# Recognizing the helical surface of a bacterial four helix bundle protein

A helical surface that mixes charged, polar and hydrophobic groups poses a problem of compensation. A partner gains by covering nonpolar patches, but must repay nearby polar groups for the water it displaces. Here that surface belonged to a bacterial four helix bundle protein, and the partner was a 79-residue minibinder.

Target sequence: MKADRFEDLNIYRGARVLAKDIYEISKLPEFGKDFYLLNQIRRSAVSIMSNIAEGFERKGDKEFAQFLFIAKGSCGELRAQLDIVLDQNYINKSVYAGIKSKAEKLSSMISNLITYLRTK

Starting binder: SEEEKKKKYYEYAKERKKLKKEKEKAKTKKEKRKLIKQINKLFDEEFNMEDVDDPEINKDFADSYDELDVLIAEELRSQ

Modelled complex:
């Protein structure tokens, strides 16, 4: 029987898609030269994934919820940094809107799971 | 086009409702794991599609997967 894994959580799958999007846009010629912003937003994207995975591997629901709170915070950081990416004209409004929407959807899903864990 | 995106949204919404009904029926570990794979496939497709310009559609997406991901979390973390 295959082991049950955090990879099967949709919040993890969504975080992975978001990270792929961030890495793709941060390789664009103008964005790729902005080392400090590129480094910050990549860290935020990776942090979402990492905290979901670590929270899942923790034994208790309280611990899982605590790591999910951190992942939600990283979603907020990423959304703020994406505003800078737009303002610098590194991406167009259509690409910005698509990635922002994914980050907002992911943040909402994480919040709902936190609420479930805290009230079950 | 916007109309084509809304048509795809309604197709996905219909499938989400079907999976919610199957959640109520699933009793065995085998049935639950099959359901998880179906939910993941649907999520992967829907999360990667272009947004419909409609805040209610985006909220409906999140609310539906909120419920489905609770099912997944319960199964994955149980013995």
């Amino acid at each position: 029987m295959k082991a049950d894994r955090f990879e099967d959580l949709n919040i993890y799958r969504g975080a992975r898609v978001l990270a792929k999007d961030i890495y793709e846009i941060s390789k664009l010629p103008e964005f790729g030269k902005d080392f400090y912003l590129l480094n910050q937003i990549r860290r935020s994207a990776v942090s979402i994934m990492s905290n979901i995975a670590e929270g899942f591997e923790r034994k208790g629901d309280k611990e899982f919820a605590q790591f999910l709170f951190i992942a939600k915070g990283s979603c907020g950081e990423l959304r703020a940094q994406l505003d800078i990416v737009l303002d610098q004209n590194y991406i167009n409004k259509s690409v910005y809107a698509g990635i922002k929407s994914k980050a907002e959807k992911l943040s909402s899903m994480i919040s709902n799971l936190i609420t479930y864990l805290r009230t079950k | 086009s916007e109309e084509e995106k809304k048509k795809k949204y309604y197709e996905y919404a219909k499938e989400r409702k079907k999976l919610k009904k199957e959640k109520e029926k699933a009793k065995t570990k085998k049935e639950k794991r099959k359901l998880i794979k179906q939910i993941n496939k649907l999520f992967d497709e829907e999360f990667n599609m272009e947004d419909v310009d409609d805040p209610e559609i985006n909220k409906d997406f999140a609310d539906s997967y909120d419920e489905l991901d609770v099912l997944i979390a319960e199964e994955l973390r149980s013995q």

Nothing was measured in a laboratory: the structures were computed, and each effect was judged from the modelled interface. Each round compared a variant with the parent, the best design so far, and its mutations were carried forward only if it ranked higher.

## Round 1: Asn40→Asp/Asp51→Glu

The Asn40→Asp/Asp51→Glu variant showed far poorer predicted binding. In binder helix 2, Asn40 had hydrogen-bonded to target Asn10 and the backbone of Asp8. Aspartate exchanged those bonds for a salt bridge to target Arg13, but brought a like charge close to Asp8. In the binder's loop, Glu51 kept a hydrogen bond to target Ser101 but lost the salt bridge to Lys105. Either change could have been costly.

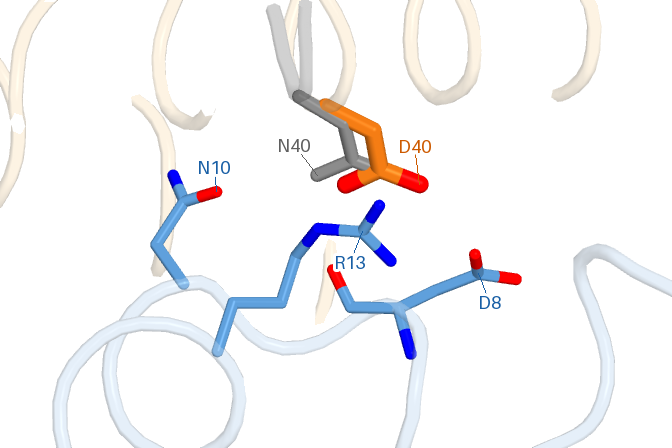
Asn40→Asp, with the old side chain gray, the new one orange, and target Asp8, Asn10 and Arg13 blue. Dashes in these pictures mark polar contacts in a single prediction; the text goes by what most predictions agree on, which may be fewer bonds.

## Round 2: Asn40→Trp/Glu74→Trp

Following Asn40→Trp/Glu74→Trp, the binder was predicted to bind more weakly. Trp40 retained the bond to the target's Asp8 backbone and reached Met1, but gave up the bond to Asn10. In binder helix 3, Glu74 had hydrogen-bonded to target Tyr116, whereas Trp74 only grazed Lys120. Bulk apparently did not make up for lost polar contacts.

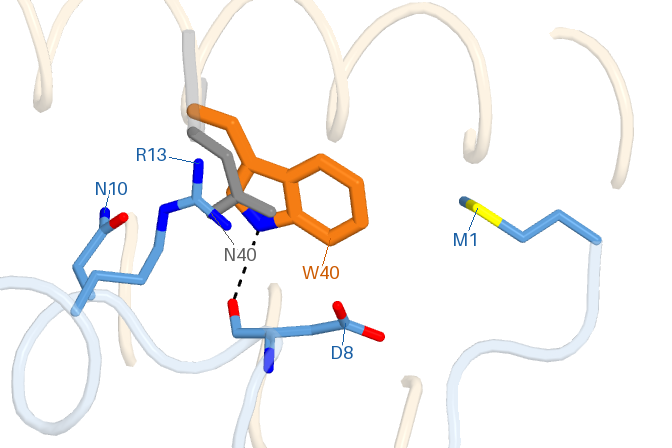
Asn40→Trp beside target Met1, Asp8, Asn10 and Arg13.

## Round 3: Asn40→Val/Leu76→Met

Asn40→Val/Leu76→Met was expected to weaken the complex. Val40 rested against target Asp8 and Arg13, but its side chain could form no hydrogen bonds. In helix 3, Met76 stayed against target Asp8 and Phe56 while trading hydrophobic Leu9 for charged Asp4, plausibly a poorer match.

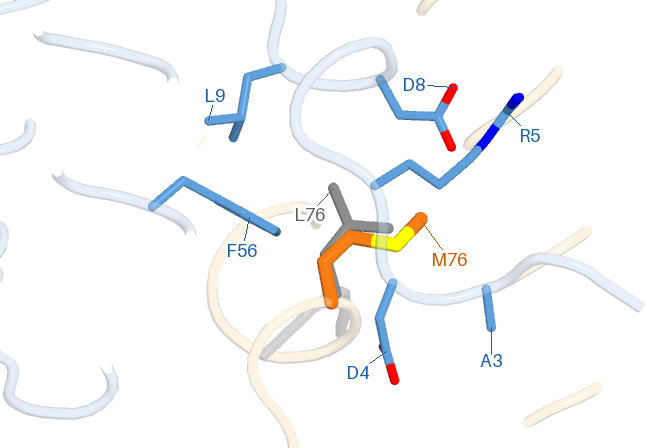
Leu76→Met beside target Asp4, Asp8, Leu9 and Phe56.

## Round 4: Ala62→Val/Ala73→Tyr

The Ala62→Val/Ala73→Tyr variant showed far better predicted binding and became the parent. Both helix 3 alanines had scarcely reached the target. Val62 now met target Lys105 and Ser108, while Tyr73 lay against Phe56, Phe64 and Leu117 and hydrogen-bonded to Asp61. Binder Arg77 gave up its contacts with target Asp61 and Phe64, and binder Glu74 gained a salt bridge to target Lys120. A ring tipped with a hydroxyl seemed well suited to a hydrophobic patch edged by a carboxylate, although neither mutation was tested alone.

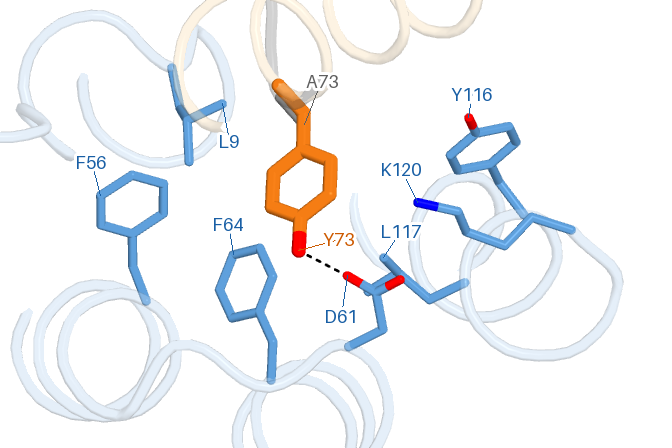
Ala73→Tyr beside target Phe56, Asp61, Phe64 and Leu117.

## Round 5: Asp51→Pro/Tyr65→Ser

Following Asp51→Pro/Tyr65→Ser, the binder was predicted to bind more strongly, and both mutations were kept. Pro51 lay against target Gly98 and Ser101, giving up the hydrogen bond to Ser101 and the salt bridge to Lys105. In helix 3, Ser65 still touched target Met109, which binder Val62 now also reached. Proline may have stiffened the loop, but the contacts alone did not explain the gain.

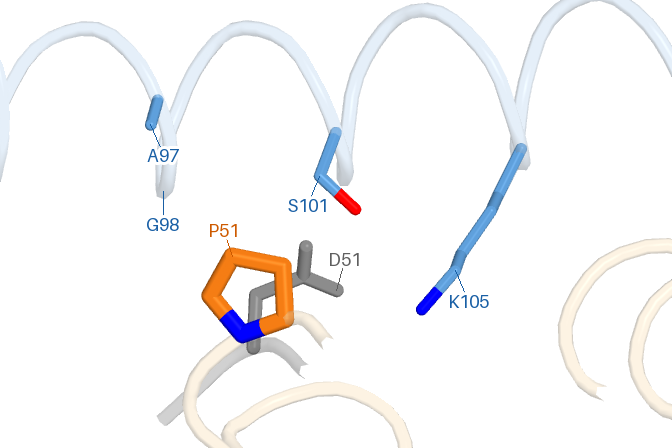
Asp51→Pro beside target Ala97, Gly98, Ser101 and Lys105.

## Round 6: Phe61→Ser/Tyr73→Ile

Phe61→Ser/Tyr73→Ile was expected to weaken the complex greatly. In helix 3, Phe61 had leaned on target Lys105, which serine hardly reached. Ile73 touched target Phe64 and Leu113 but lost Leu9, Phe56, Leu117 and the hydrogen bond to Asp61. The smaller side chains probably left too much surface uncovered.

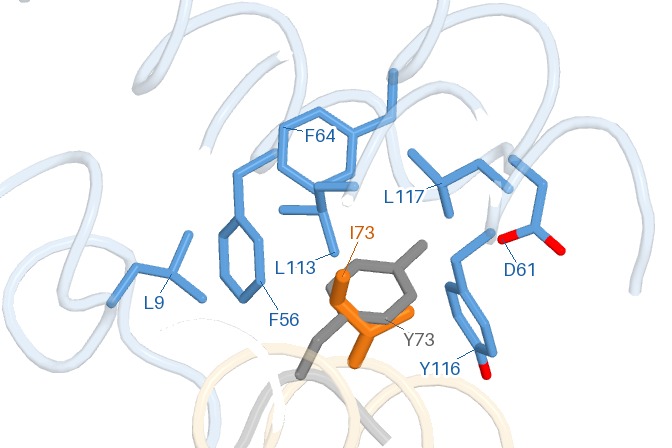
Tyr73→Ile beside target Phe56, Asp61, Phe64, Leu113 and Leu117.

## Round 7: Asp44→Asn/Phe47→Leu

The Asp44→Asn/Phe47→Leu variant showed far poorer predicted binding. In helix 2, neutral Asn44 could not maintain aspartate's salt bridge to target Arg13. One turn along, Phe47 had covered target Gly14, Val17 and Lys102, whereas leucine met only Arg13 and Gly14. Charge pairing and aromatic coverage were lost together, so their costs could not be separated.

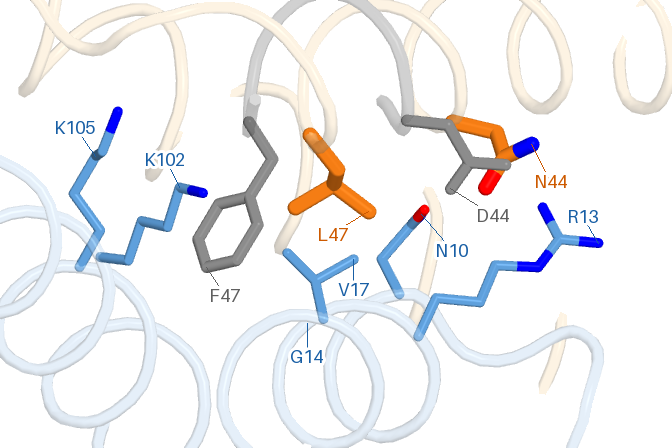
Phe47→Leu and Asp44→Asn beside target Arg13, Gly14, Val17 and Lys102.

## Round 8: Ile36→Tyr/Val70→Tyr

Following Ile36→Tyr/Val70→Tyr, the binder was predicted to bind more weakly. In helix 2, Ile36 had touched target Asp8, but tyrosine found no lasting partner. In helix 3, Tyr70 kept valine's contact with target Tyr116 and added Leu113, while binder Asp66 shifted its hydrogen bond from the Leu113 backbone to target Asn112. The larger rings may have disturbed the surrounding fit.

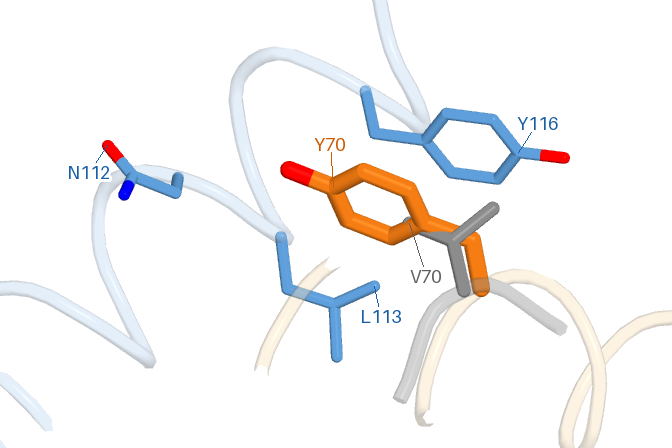
Val70→Tyr beside target Asn112, Leu113 and Tyr116.

## Round 9: Arg33→Ala/Asp44→His

Arg33→Ala/Asp44→His was expected to weaken the complex greatly. In helix 2, Arg33 had only brushed target Lys2, and alanine made no persistent contact. His44 lost the salt bridge to target Arg13 and merely skimmed Val17. Because position 33 was so peripheral, the broken ion pair was the likelier cause.

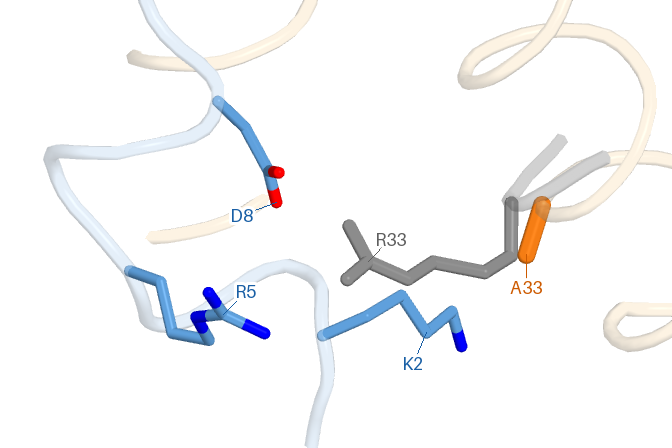
Arg33→Ala with target Lys2, Arg5 and Asp8.

## Round 10: Ile39→Phe/Phe47→Tyr

The Ile39→Phe/Phe47→Tyr variant showed poorer predicted binding. In helix 2, Phe39 lost isoleucine's faint contact with target Asn10. Tyr47 preserved the ring's contacts and added a hydrogen bond to the target's Lys102 backbone. These local changes did not explain the decline, though elsewhere binder Tyr73 and Leu76 lost touch with target Leu9 and Asp8, respectively.

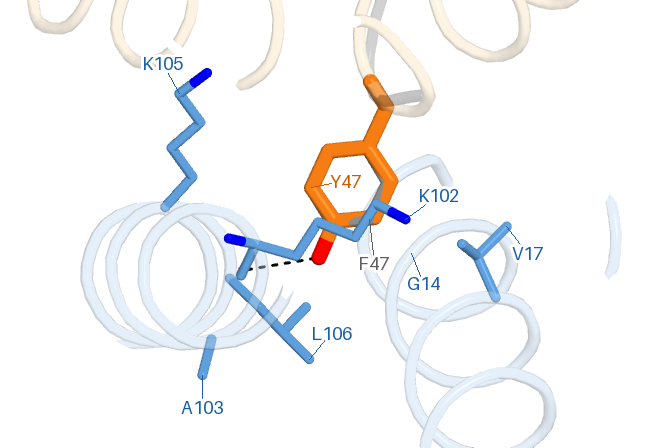
Phe47→Tyr beside target Gly14, Val17 and Lys102.

## Round 11: Asn48→Tyr/Leu76→Glu

Following Asn48→Tyr/Leu76→Glu, the binder was predicted to bind much more weakly. In helix 2, Tyr48 settled against target Val17, which asparagine had only grazed. Glu76 gained a salt bridge to target Arg5, but lost Leu9 and sat near the like charge of Asp8. A carboxylate between that acid and target Phe56 was probably unfavorable.

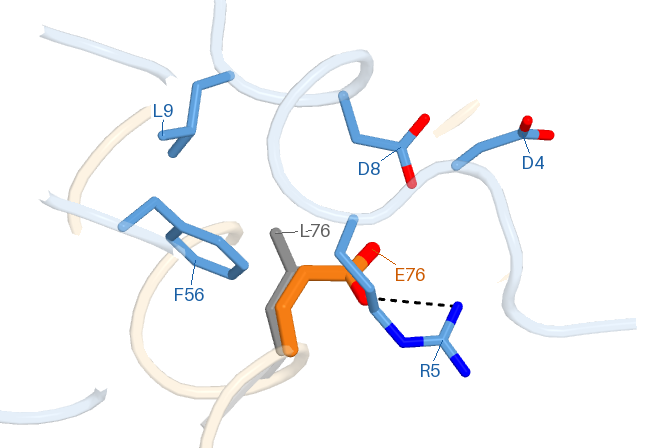
Leu76→Glu beside target Arg5, Asp8, Leu9 and Phe56.

## Round 12: Asp44→Gln/Val70→Trp

Asp44→Gln/Val70→Trp was expected to weaken the complex greatly. Gln44 lost the salt bridge to target Arg13, and neighboring binder Phe43 came away from target Arg13 and Gly14. Trp70, like valine, lay against target Tyr116. The result again suggested a need for negative charge at position 44, although tryptophan's bulk may have contributed.

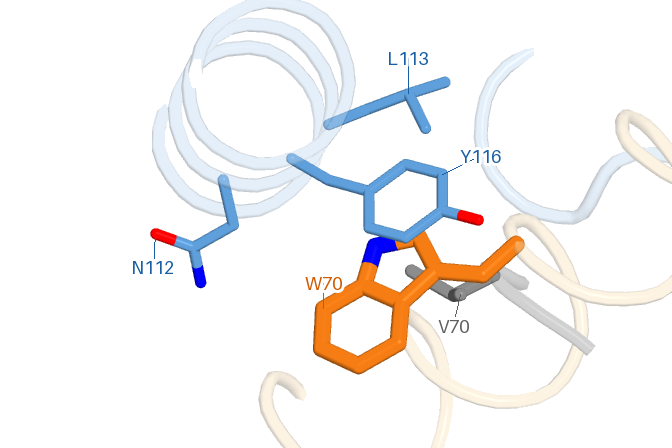
Val70→Trp beside target Asn112, Leu113 and Tyr116.

## Round 13: Phe43→Asp/Val62→Leu

The Phe43→Asp/Val62→Leu variant showed far poorer predicted binding. In the parent, Phe43 of helix 2 had spanned target Asn10, Arg13, Gly14 and Met109, while Val62 met Lys105, Ser108 and Met109. The variant could not be placed reliably on the target, so its contacts were unknown. Burying a charge in place of a ring, or crowding at position 62, could have been responsible.

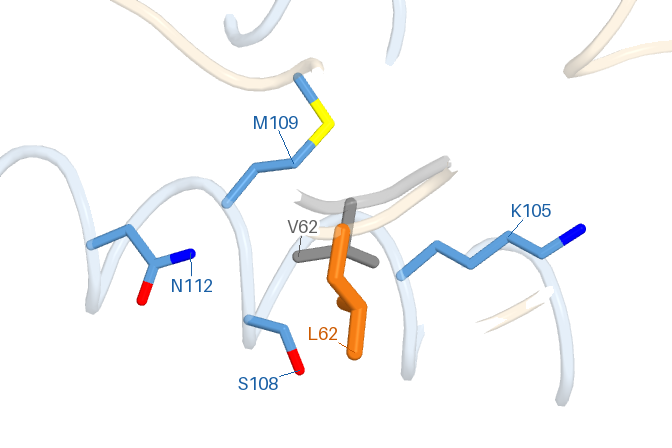
Val62→Leu, with the variant laid onto the parent's pose, beside target Lys105, Ser108, Met109 and Asn112.

## Round 14: Tyr9→Trp/Ile39→Phe

Following Tyr9→Trp/Ile39→Phe, the binder was predicted to bind more weakly. Position 9 in binder helix 1 only brushed target Lys105 with either ring, and Phe39 again lost the faint contact with target Asn10. Binder Tyr73 and Leu76 both parted from target Leu9, so the effect may have been indirect.

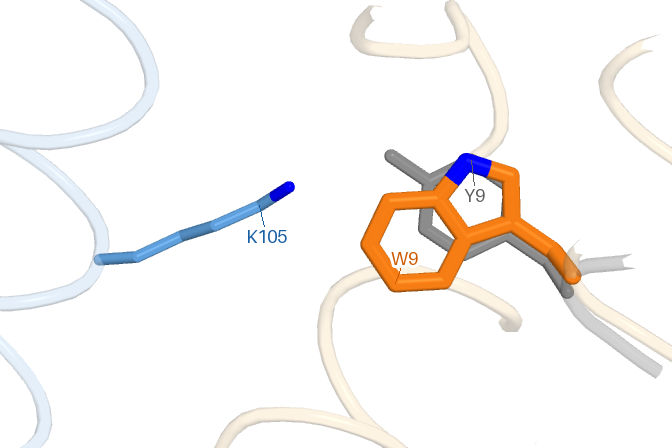
Tyr9→Trp with target Lys105.

## Round 15: Phe61→His/Glu74→Asp

Phe61→His/Glu74→Asp was expected to weaken the complex greatly. His61 still met target Lys105, and Asp74 kept both the hydrogen bond to Tyr116 and the salt bridge to Lys120. Binder Val62 and Ser65, however, lost target Met109. Helix 3 may have shifted, but contacts at the mutated positions did not account for so large a loss.

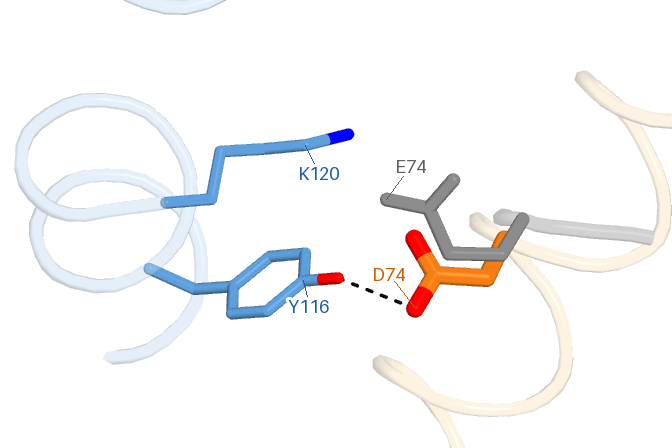
Glu74→Asp beside target Tyr116 and Lys120.

## Round 16: Asp44→Glu/Asp66→Ser

The Asp44→Glu/Asp66→Ser variant showed better predicted binding and became the parent. Glu44 preserved the salt bridge to target Arg13 and also laid its longer chain against that residue. In helix 3, Ser66 hydrogen-bonded to target Asn112 instead of the Leu113 backbone. Binder Asn40 and Asn48 gained hydrogen bonds to target Arg13 and Lys102, respectively. Extra reach with unchanged charge plausibly helped at position 44, though serine's share was not isolated.

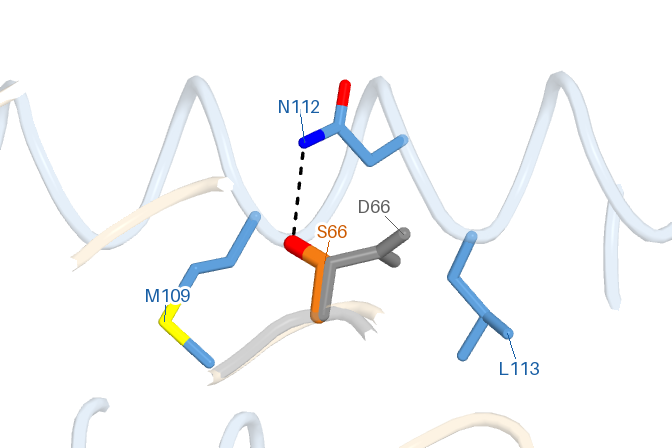
Asp66→Ser beside target Met109, Asn112 and Leu113.

## Round 17: Phe43→Gln/Glu74→His

Phe43→Gln/Glu74→His was expected to weaken the complex. Gln43 hydrogen-bonded to target Asn10 but surrendered the ring's contacts with Arg13, Gly14 and Met109. His74 kept the bond to target Tyr116 and touched Lys120 without a salt bridge. The new polar contact apparently could not repay these losses.

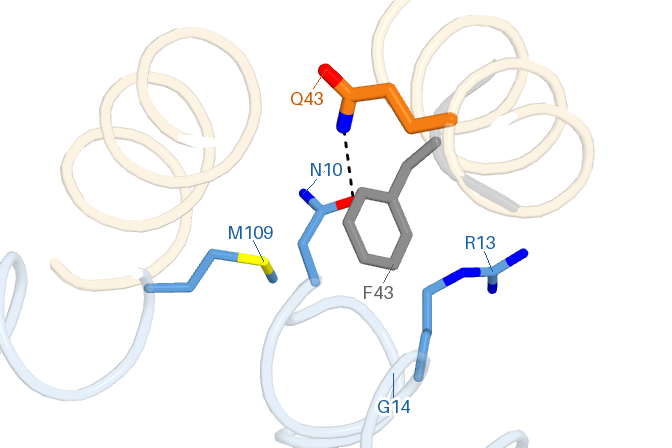
Phe43→Gln beside target Asn10, Arg13, Gly14 and Met109.

## The final design

The best design came from round 16 and carried Asp44→Glu/Asp51→Pro/Ala62→Val/Tyr65→Ser/Asp66→Ser/Ala73→Tyr. Its predicted binding was far better than that of the starting binder, and its interface was modelled with confidence.

Final sequence: SEEEKKKKYYEYAKERKKLKKEKEKAKTKKEKRKLIKQINKLFEEEFNMEPVDDPEINKDFVDSSSELDVLIYEELRSQ

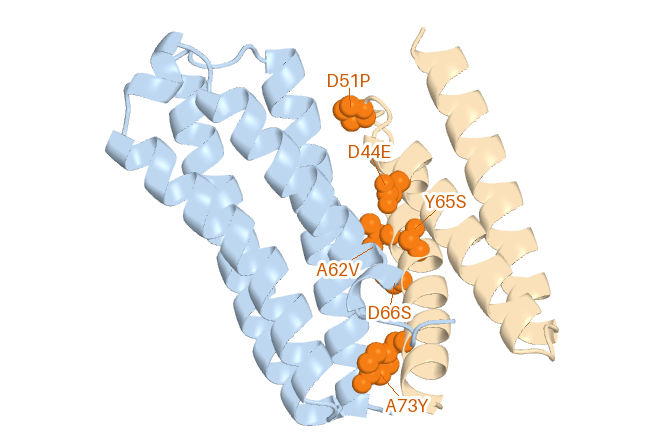
The final complex, with the target pale blue, the binder pale orange and side chains that differ from the start as orange spheres.

## What this target wants from a binder

Because mutations came in pairs, preferences at single positions remained inferences. On binder helix 2, the predictions favored a mixed set of side chains around target Arg13: asparagine at 40 for hydrogen bonds, a carboxylate at 44 for the salt bridge, and phenylalanines at 43 and 47 over the space left by target Gly14.

On helix 3, they favored tyrosine at 73 against target Phe56, Phe64, Leu117 and Asp61, leucine at 76 beside Leu9, and glutamate at 74 for Tyr116 and Lys120. Phenylalanine at 61 suited target Lys105, accompanied by compact side chains at binder positions 62, 65, 66 and 70, and by proline at loop position 51.

The predictions disfavored removing the negative charge at 44, placing acids at 40 or 76 near target Asp8, and replacing the interface's aromatic residues with smaller ones. They also disfavored added bulk at the margins: a new ring accompanied improvement only where it met both a hydrophobic patch and a partner for its polar tip.